Substitutions in an antibody Fv directed at a Corynebacterium biotin/lipoyl attachment protein

The site on this Corynebacterium biotin/lipoyl attachment protein posed a problem of mixed chemistry. Acidic side chains lay among hydrophobic ones and close to an arginine, so a binder had to cover nonpolar surface without leaving buried charges unpaired. All structures and effects described here were predicted computationally and remain unverified by experiment.

Target sequence: MKICAPFAGIVRYHVAPGQMVATGDVLATVEAVKLEAPVAAPGPGTIGKLGTDDFADVVGGDELLTLEAGEERP

Starting Fv: VH: QVQLQQPGSELVRPGASVKLSCKASGYTNMPADVHWVKQRPGQGLEWIGNIQTYDGDTNYNEKFKRKATLTVDTSSNTAYMELSSLTSEDSAVYFCTVLRQFYWGQGTSVTVSS VL: DVVMTQTPLSLPVSLGDQASISCRSSQSLLNSNGNTLLHWYLQKPGQSPKLLIYKVSHQFSGVPDRFSGSGSGTDFTLKISRVEAEDLGVYFCSQSNSTSSTFGGGTKLEIK

Binder residues are marked HC (heavy chain) or LC (light chain), and numbering is sequential along each chain rather than following an antibody scheme.

In the starting model, HC F102 and LC L37, Y54 and K55 surrounded target F55. HC Q101 hydrogen-bonded to target R12, H14 and the Y13 backbone, while HC R100 and LC K55 formed salt bridges with target D54 and D57, respectively. Each variant was made from, and compared with, the best design so far, called the current lead.

For HC A32P+R100K, the predicted outcome was essentially no change in affinity. In CDR-H1, proline packed against target H14 and V15, which alanine had only grazed. In CDR-H3, lysine kept the salt bridge to target D54 and added packing there. These gains may have been offset, since LC N33 left target D53 and LC N35 lost its hydrogen bond to the target D54 backbone. The starting design remained the lead.

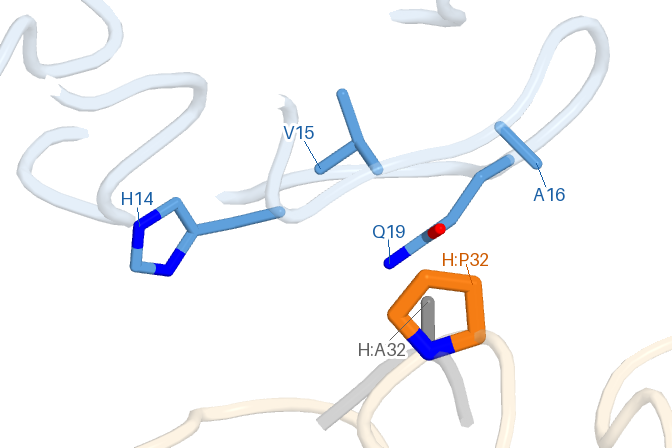
HC A32P near target H14, V15, A16 and Q19, with the old side chain gray, the new one orange and target residues blue. Throughout, dashed lines are the polar contacts of just the one model drawn; the text follows the consensus of the predictions, so the two can differ.

HC Y27L+T28D with LC F60T was predicted to weaken binding to the target greatly, and no reliable complex emerged. HC T28 had hydrogen-bonded to target D25, so aspartate there may have set two negative charges together. HC Y27 had brushed target V26 and LC F60 had rested on target E31, and the loss of either ring could also have contributed.

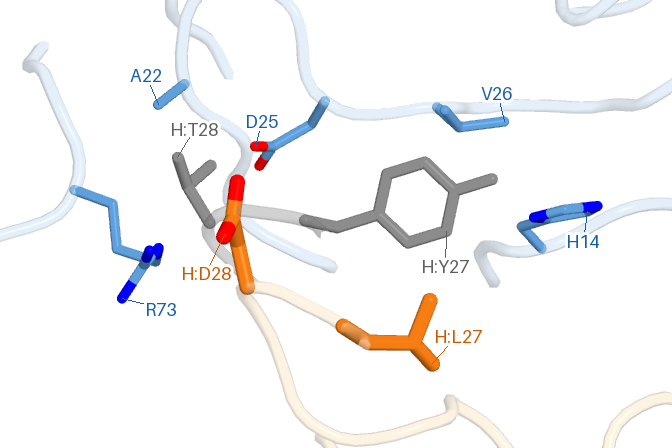
HC T28D and Y27L near target H14, D25 and V26.

Against the target, the form with HC Y54D+F102Y and LC Y54F was predicted to perform worse than the current lead. Its placement was uncertain, leaving the new contacts unknown. All three original rings had packed against the target: HC Y54 on A16, HC F102 on R12 and F55, and LC Y54 on I10, E31 and F55.

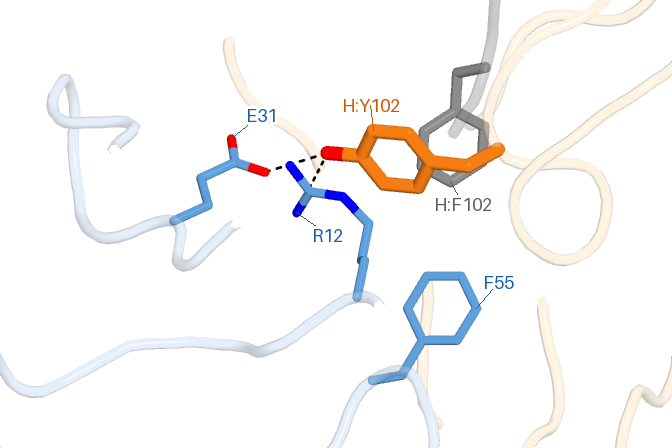
HC F102Y beside target R12, E31 and F55.

HC A32L+R100K improved predicted binding and became the current lead. Leucine lay across target H14, V15 and A16, although HC Y54 lost its own contact with A16. Lysine retained the salt bridge to target D54 and packed against both D54 and F55. Because this variant differed from HC A32P+R100K only at position 32, leucine was favored over proline, probably for reaching further over this largely nonpolar loop. The contribution of lysine was not isolated.

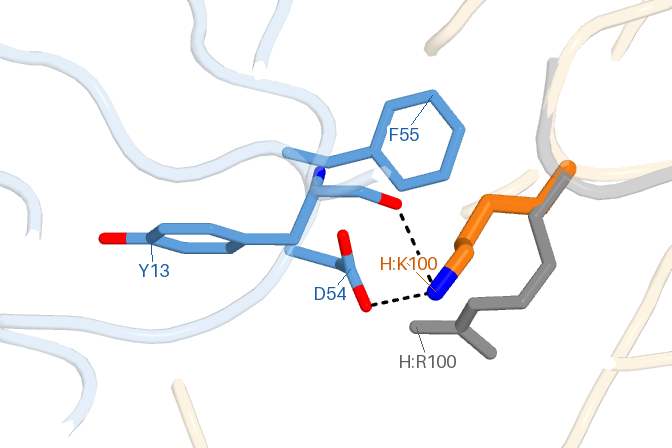
HC R100K beside target Y13, D54 and F55.

For LC Y54D+F60T, the prediction was a large loss of affinity, with no dependable binding geometry. The framework residue LC Y54 had spanned target I10, E31 and F55. Aspartate would exchange that broad ring for a negative charge beside hydrophobic residues and a glutamate, a plausible mismatch, although LC F60T simultaneously removed another ring from target E31.

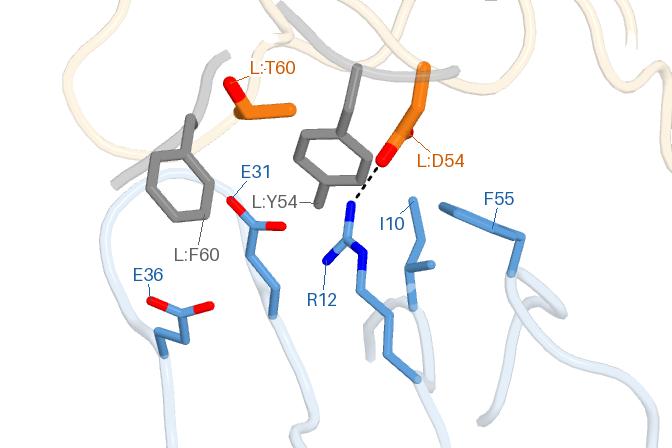
LC Y54D and F60T near target I10, R12, E31, E36 and F55.

HC D55N with LC F60L+S101T left predicted binding to the target about as it was, and was not retained. HC 55 and LC 101 made no persistent target contact before or after. Leucine at LC 60 only skimmed target E31, and HC N29 lost a hydrogen bond that it had made to target D25 in the lead. The ring at LC 60 therefore appeared dispensable.

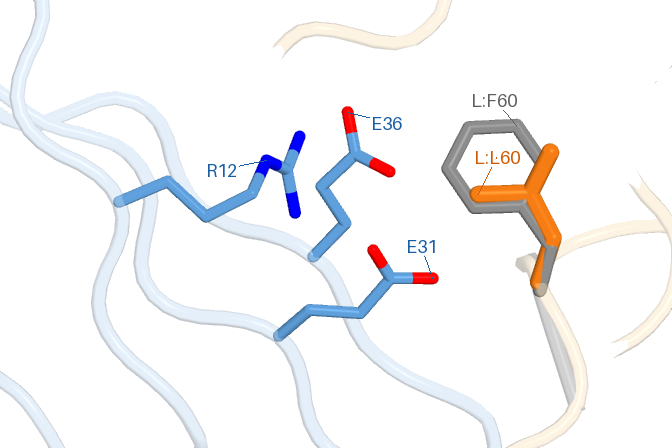
LC F60L near target R12, E31 and E36.

The form with HC L32P+Y103L and LC N33Y performed far worse than the current lead in the prediction and could not be placed reliably. It gave up the leucine covering target H14, V15 and A16, and altered the faint contacts of HC Y103 with target H14 and LC N33 with target D53. Proline had previously been compatible with a bound complex, so the other substitutions probably shared responsibility.

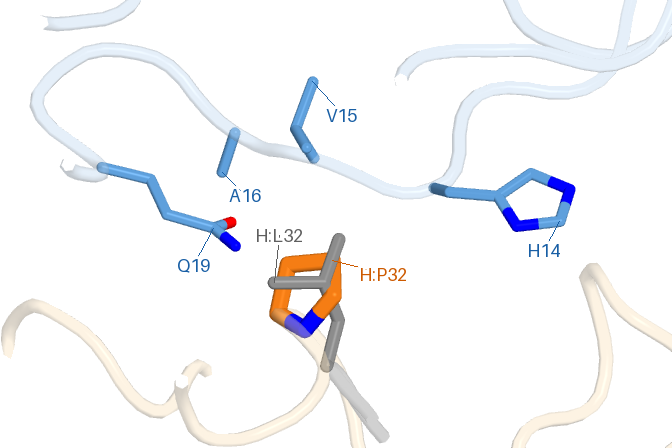
HC L32P near target H14, V15, A16 and Q19.

HC F102Y with LC N35S+L37R was predicted to weaken binding severely, again without a trustworthy complex. HC F102 and LC L37 had both packed on target F55, and LC N35 had hydrogen-bonded to the target D54 backbone. Introducing a hydroxyl and a charge around F55 may have spoiled a hydrophobic enclosure, though neither was tested alone.

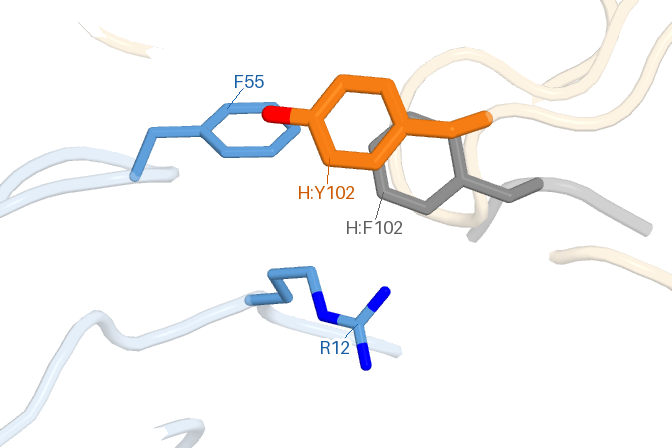
HC F102Y beside target R12 and F55.

For HC T28N with LC N35L+F60K, affinity was predicted to be roughly unchanged, and the lead stood. In CDR-L2, lysine formed salt bridges with target E31 and E36, despite lying near the like-charged target R12, and LC S61 gained a further hydrogen bond to E31. Possibly cancelling this, HC 28 lost its hydrogen bond to target D25, LC 35 traded its bond to the target D54 backbone for packing on F55, and HC K100 no longer packed on D54 or F55.

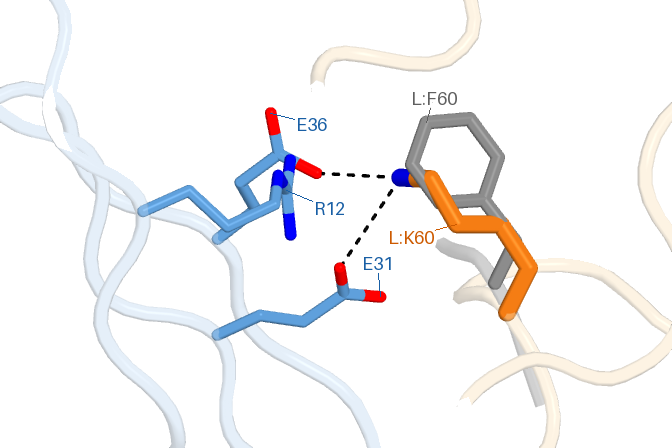
LC F60K among target R12, E31 and E36.

LC F60K+S96L+N97G was predicted to strengthen binding to the target and became the current lead. Where phenylalanine had only packed on target E31, lysine both packed and paired with E31 and E36, still close to R12, and LC S61 again gained its hydrogen bond. This time HC T28 and LC N35 were unaltered. Charge complementarity was the likeliest explanation, but the two CDR-L3 substitutions, which made no lasting target contact, could have acted indirectly.

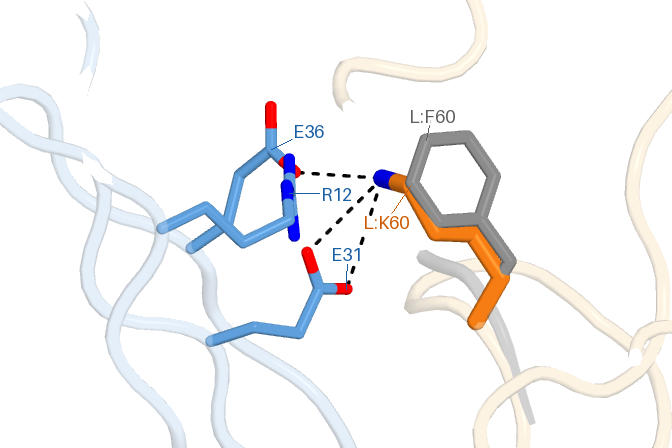
LC F60K with target R12, E31 and E36.

Against the target, the form with HC F102W and LC S61I was predicted to perform far worse than the current lead. Tryptophan extended its packing to target E31. Isoleucine packed on target E31, K34, L35 and E36, keeping the backbone hydrogen bond to E31 but not that of the serine side chain. HC Y54 also reached target G18. However, HC K100 and Q101 lost their hydrogen bonds to target R12, and HC L32 left target A16, suggesting that the added bulk displaced more valuable interactions.

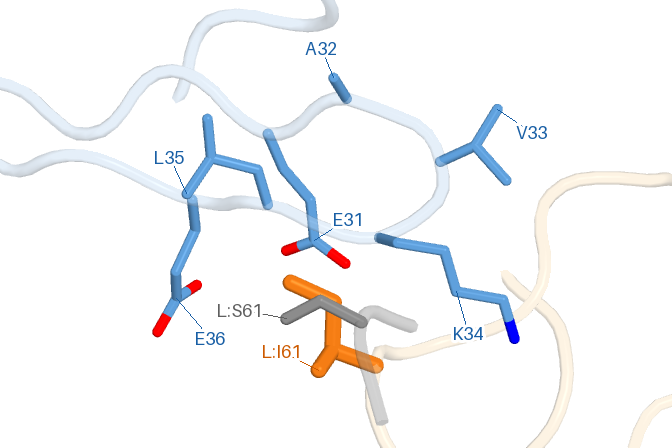
LC S61I beside target E31, K34, L35 and E36.

LC N33Y+N35Y+S61R weakened predicted binding. The tyrosines in CDR-L1 reproduced the asparagines' contacts with target D53, the D54 backbone and F55. Arginine kept only the backbone hydrogen bond to target E31, losing serine's side-chain bond and its packing on target L35, and formed no salt bridge. HC Y27 also ceased to pack on target V26, as it had done in the lead.

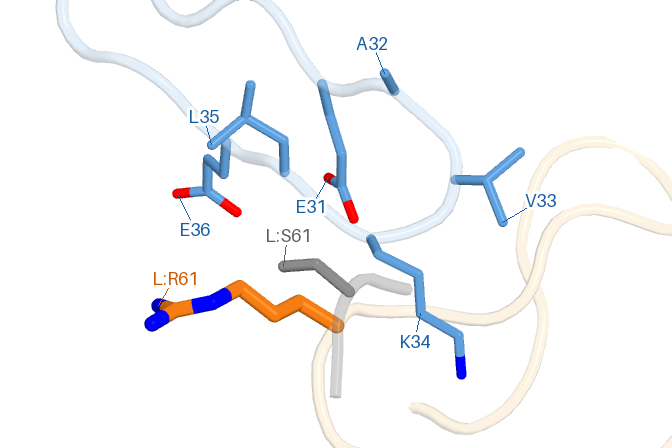
LC S61R near target E31, L35 and E36.

For HC T28W with LC S61K, the predicted outcome was little change in affinity, and neither substitution was kept. HC 28 remained marginal, grazing target H14 instead of D25. Lysine at LC 61 retained only the backbone bond to target E31, HC Y27 left target V26, and LC N35 lost its bond to the target D54 backbone. The contacts did not explain this tolerance, which cautioned against blaming the preceding decline on those lost at LC 61 alone.

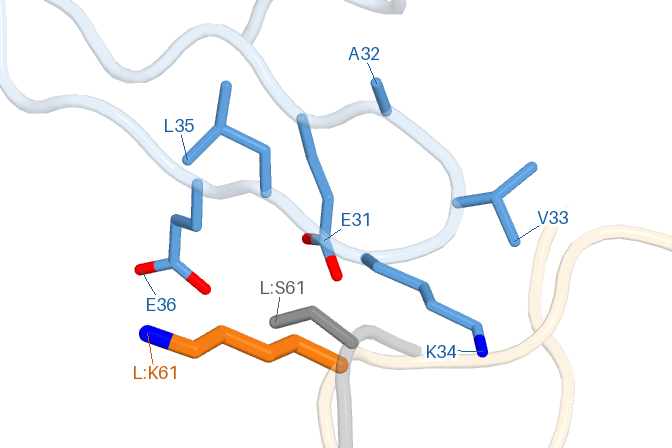
LC S61K near target E31, L35 and E36.

HC T28S+N29F with LC K60Y was expected to weaken binding to the target. Serine hydrogen-bonded to target D25 and phenylalanine packed on target V15 and D25, both replacing faint contacts. Tyrosine still rested on target E31, but the salt bridges to E31 and E36 disappeared, along with the LC S61 side-chain bond and HC Y27 packing on target V26. This supported a role for positive charge at LC 60 without isolating it.

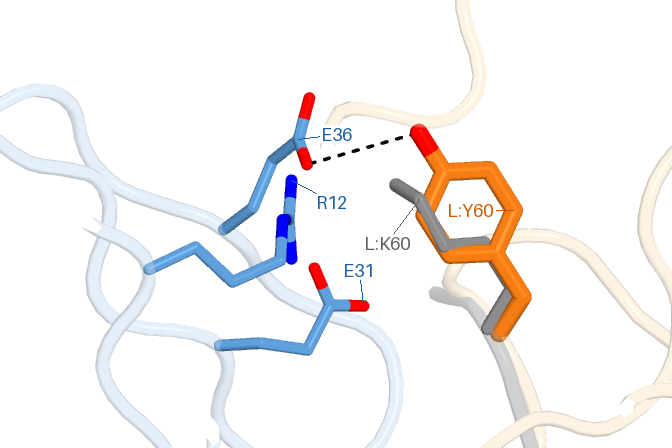
LC K60Y near target R12, E31 and E36.

The form with HC Y27F+L32F and LC Y54F was predicted to perform worse than the current lead. LC F54 preserved the packing on target I10, E31 and F55, whereas HC F27 left target V26 and only brushed D25. HC F32 made glancing contact with target H14 and V15 and none with A16, suggesting that a rigid ring fitted this loop less well than leucine.

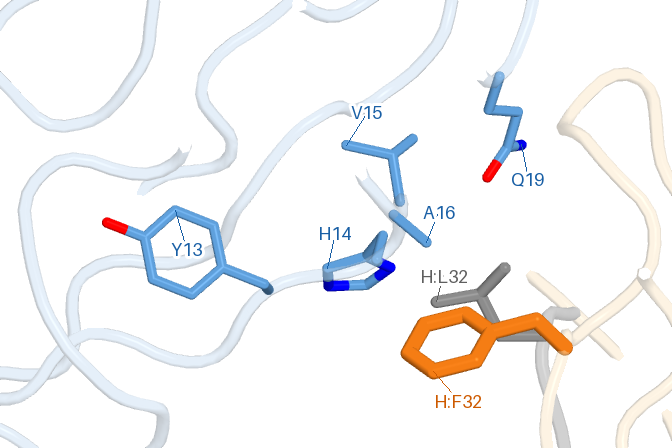
HC L32F near target H14, V15 and A16.

HC Y27W+T28I with LC S61R reduced predicted binding. Tryptophan lost the contact with target V26, while isoleucine brought a nonpolar group against the charged target D25. Arginine again kept only the backbone bond to target E31, and LC N35 lost its bond to the target D54 backbone. None of the larger side chains appeared to compensate for these losses.

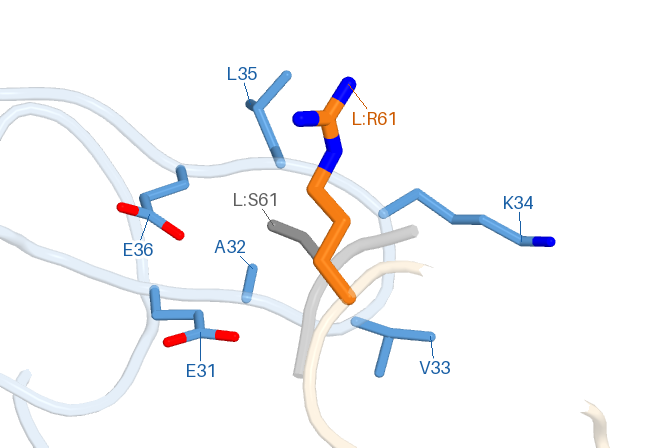
LC S61R beside target E31, K34, L35 and E36.

For HC L32F+K100R with LC K60E, a large loss of affinity was predicted, and no credible complex was obtained. Glutamate put a negative charge where lysine had paired with target E31 and E36, making repulsion a likely factor. The other substitutions replaced the leucine on target H14, V15 and A16 and the lysine on target R12, D54 and F55, so the loss could not be apportioned.

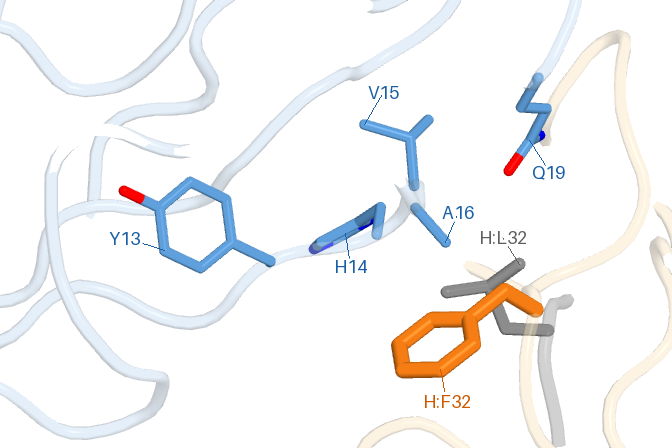
HC L32F beside target Y13, H14, V15, A16 and Q19.

HC Y103N with LC L37I was predicted to weaken binding to the target. Asparagine lost tyrosine's faint contact with target H14, while isoleucine still packed on target F55, now joined by LC H39. LC N33 switched from packing on target D53 to hydrogen bonding, and LC N35 lost its bond to the target D54 backbone. These mixed changes offered no clear explanation.

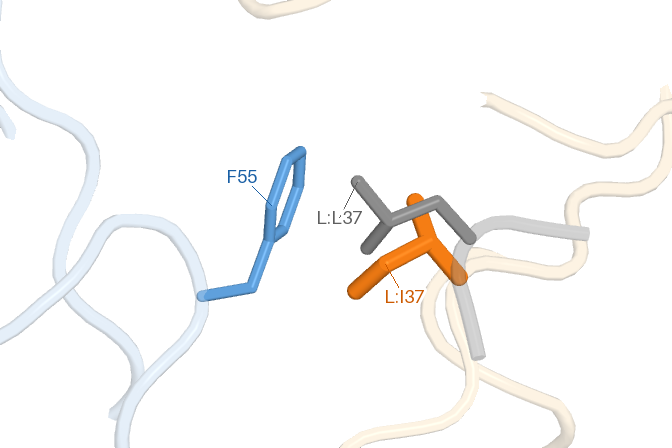
LC L37I against target F55.

The best design overall carried HC A32L+R100K and LC F60K+S96L+N97G. It was predicted to bind far better than the starting Fv, although its interface was modelled with only moderate confidence.

Final Fv: VH: QVQLQQPGSELVRPGASVKLSCKASGYTNMPLDVHWVKQRPGQGLEWIGNIQTYDGDTNYNEKFKRKATLTVDTSSNTAYMELSSLTSEDSAVYFCTVLKQFYWGQGTSVTVSS VL: DVVMTQTPLSLPVSLGDQASISCRSSQSLLNSNGNTLLHWYLQKPGQSPKLLIYKVSHQKSGVPDRFSGSGSGTDFTLKISRVEAEDLGVYFCSQLGSTSSTFGGGTKLEIK

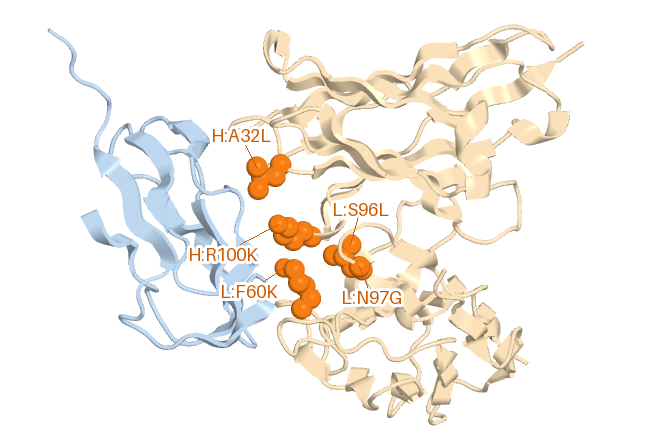
The final complex, with the target pale blue, the binder pale orange and side chains differing from the start shown as orange spheres.

Taken together, the predictions favored a hydrophobic enclosure for target F55, supplied by HC F102, LC L37 and LC Y54, with leucine at HC 32 covering target H14, V15 and A16. Around this core they favored lysines opposite acidic residues: HC K100 for target D54, LC K55 for D57, and LC K60 for E31 and E36. Hydrogen bonds from HC Q101 to target R12, Y13 and H14, LC N35 to the target D54 backbone and LC S61 to target E31 completed the main interface, although HC Q101 and LC K55 were never varied.

The predictions disfavored variants placing acidic side chains at HC 28, LC 54 or LC 60, a charge at LC 37, a larger ring at HC 102 or phenylalanine at HC 32, as well as those replacing HC Y27 or Y103. Because these substitutions always came in combination, each remained a caution rather than a rule. Additional bulk offered no consistent predicted benefit, and the preferred design combined well-fitted hydrophobic side chains with positive charges placed directly against the target's carboxylates.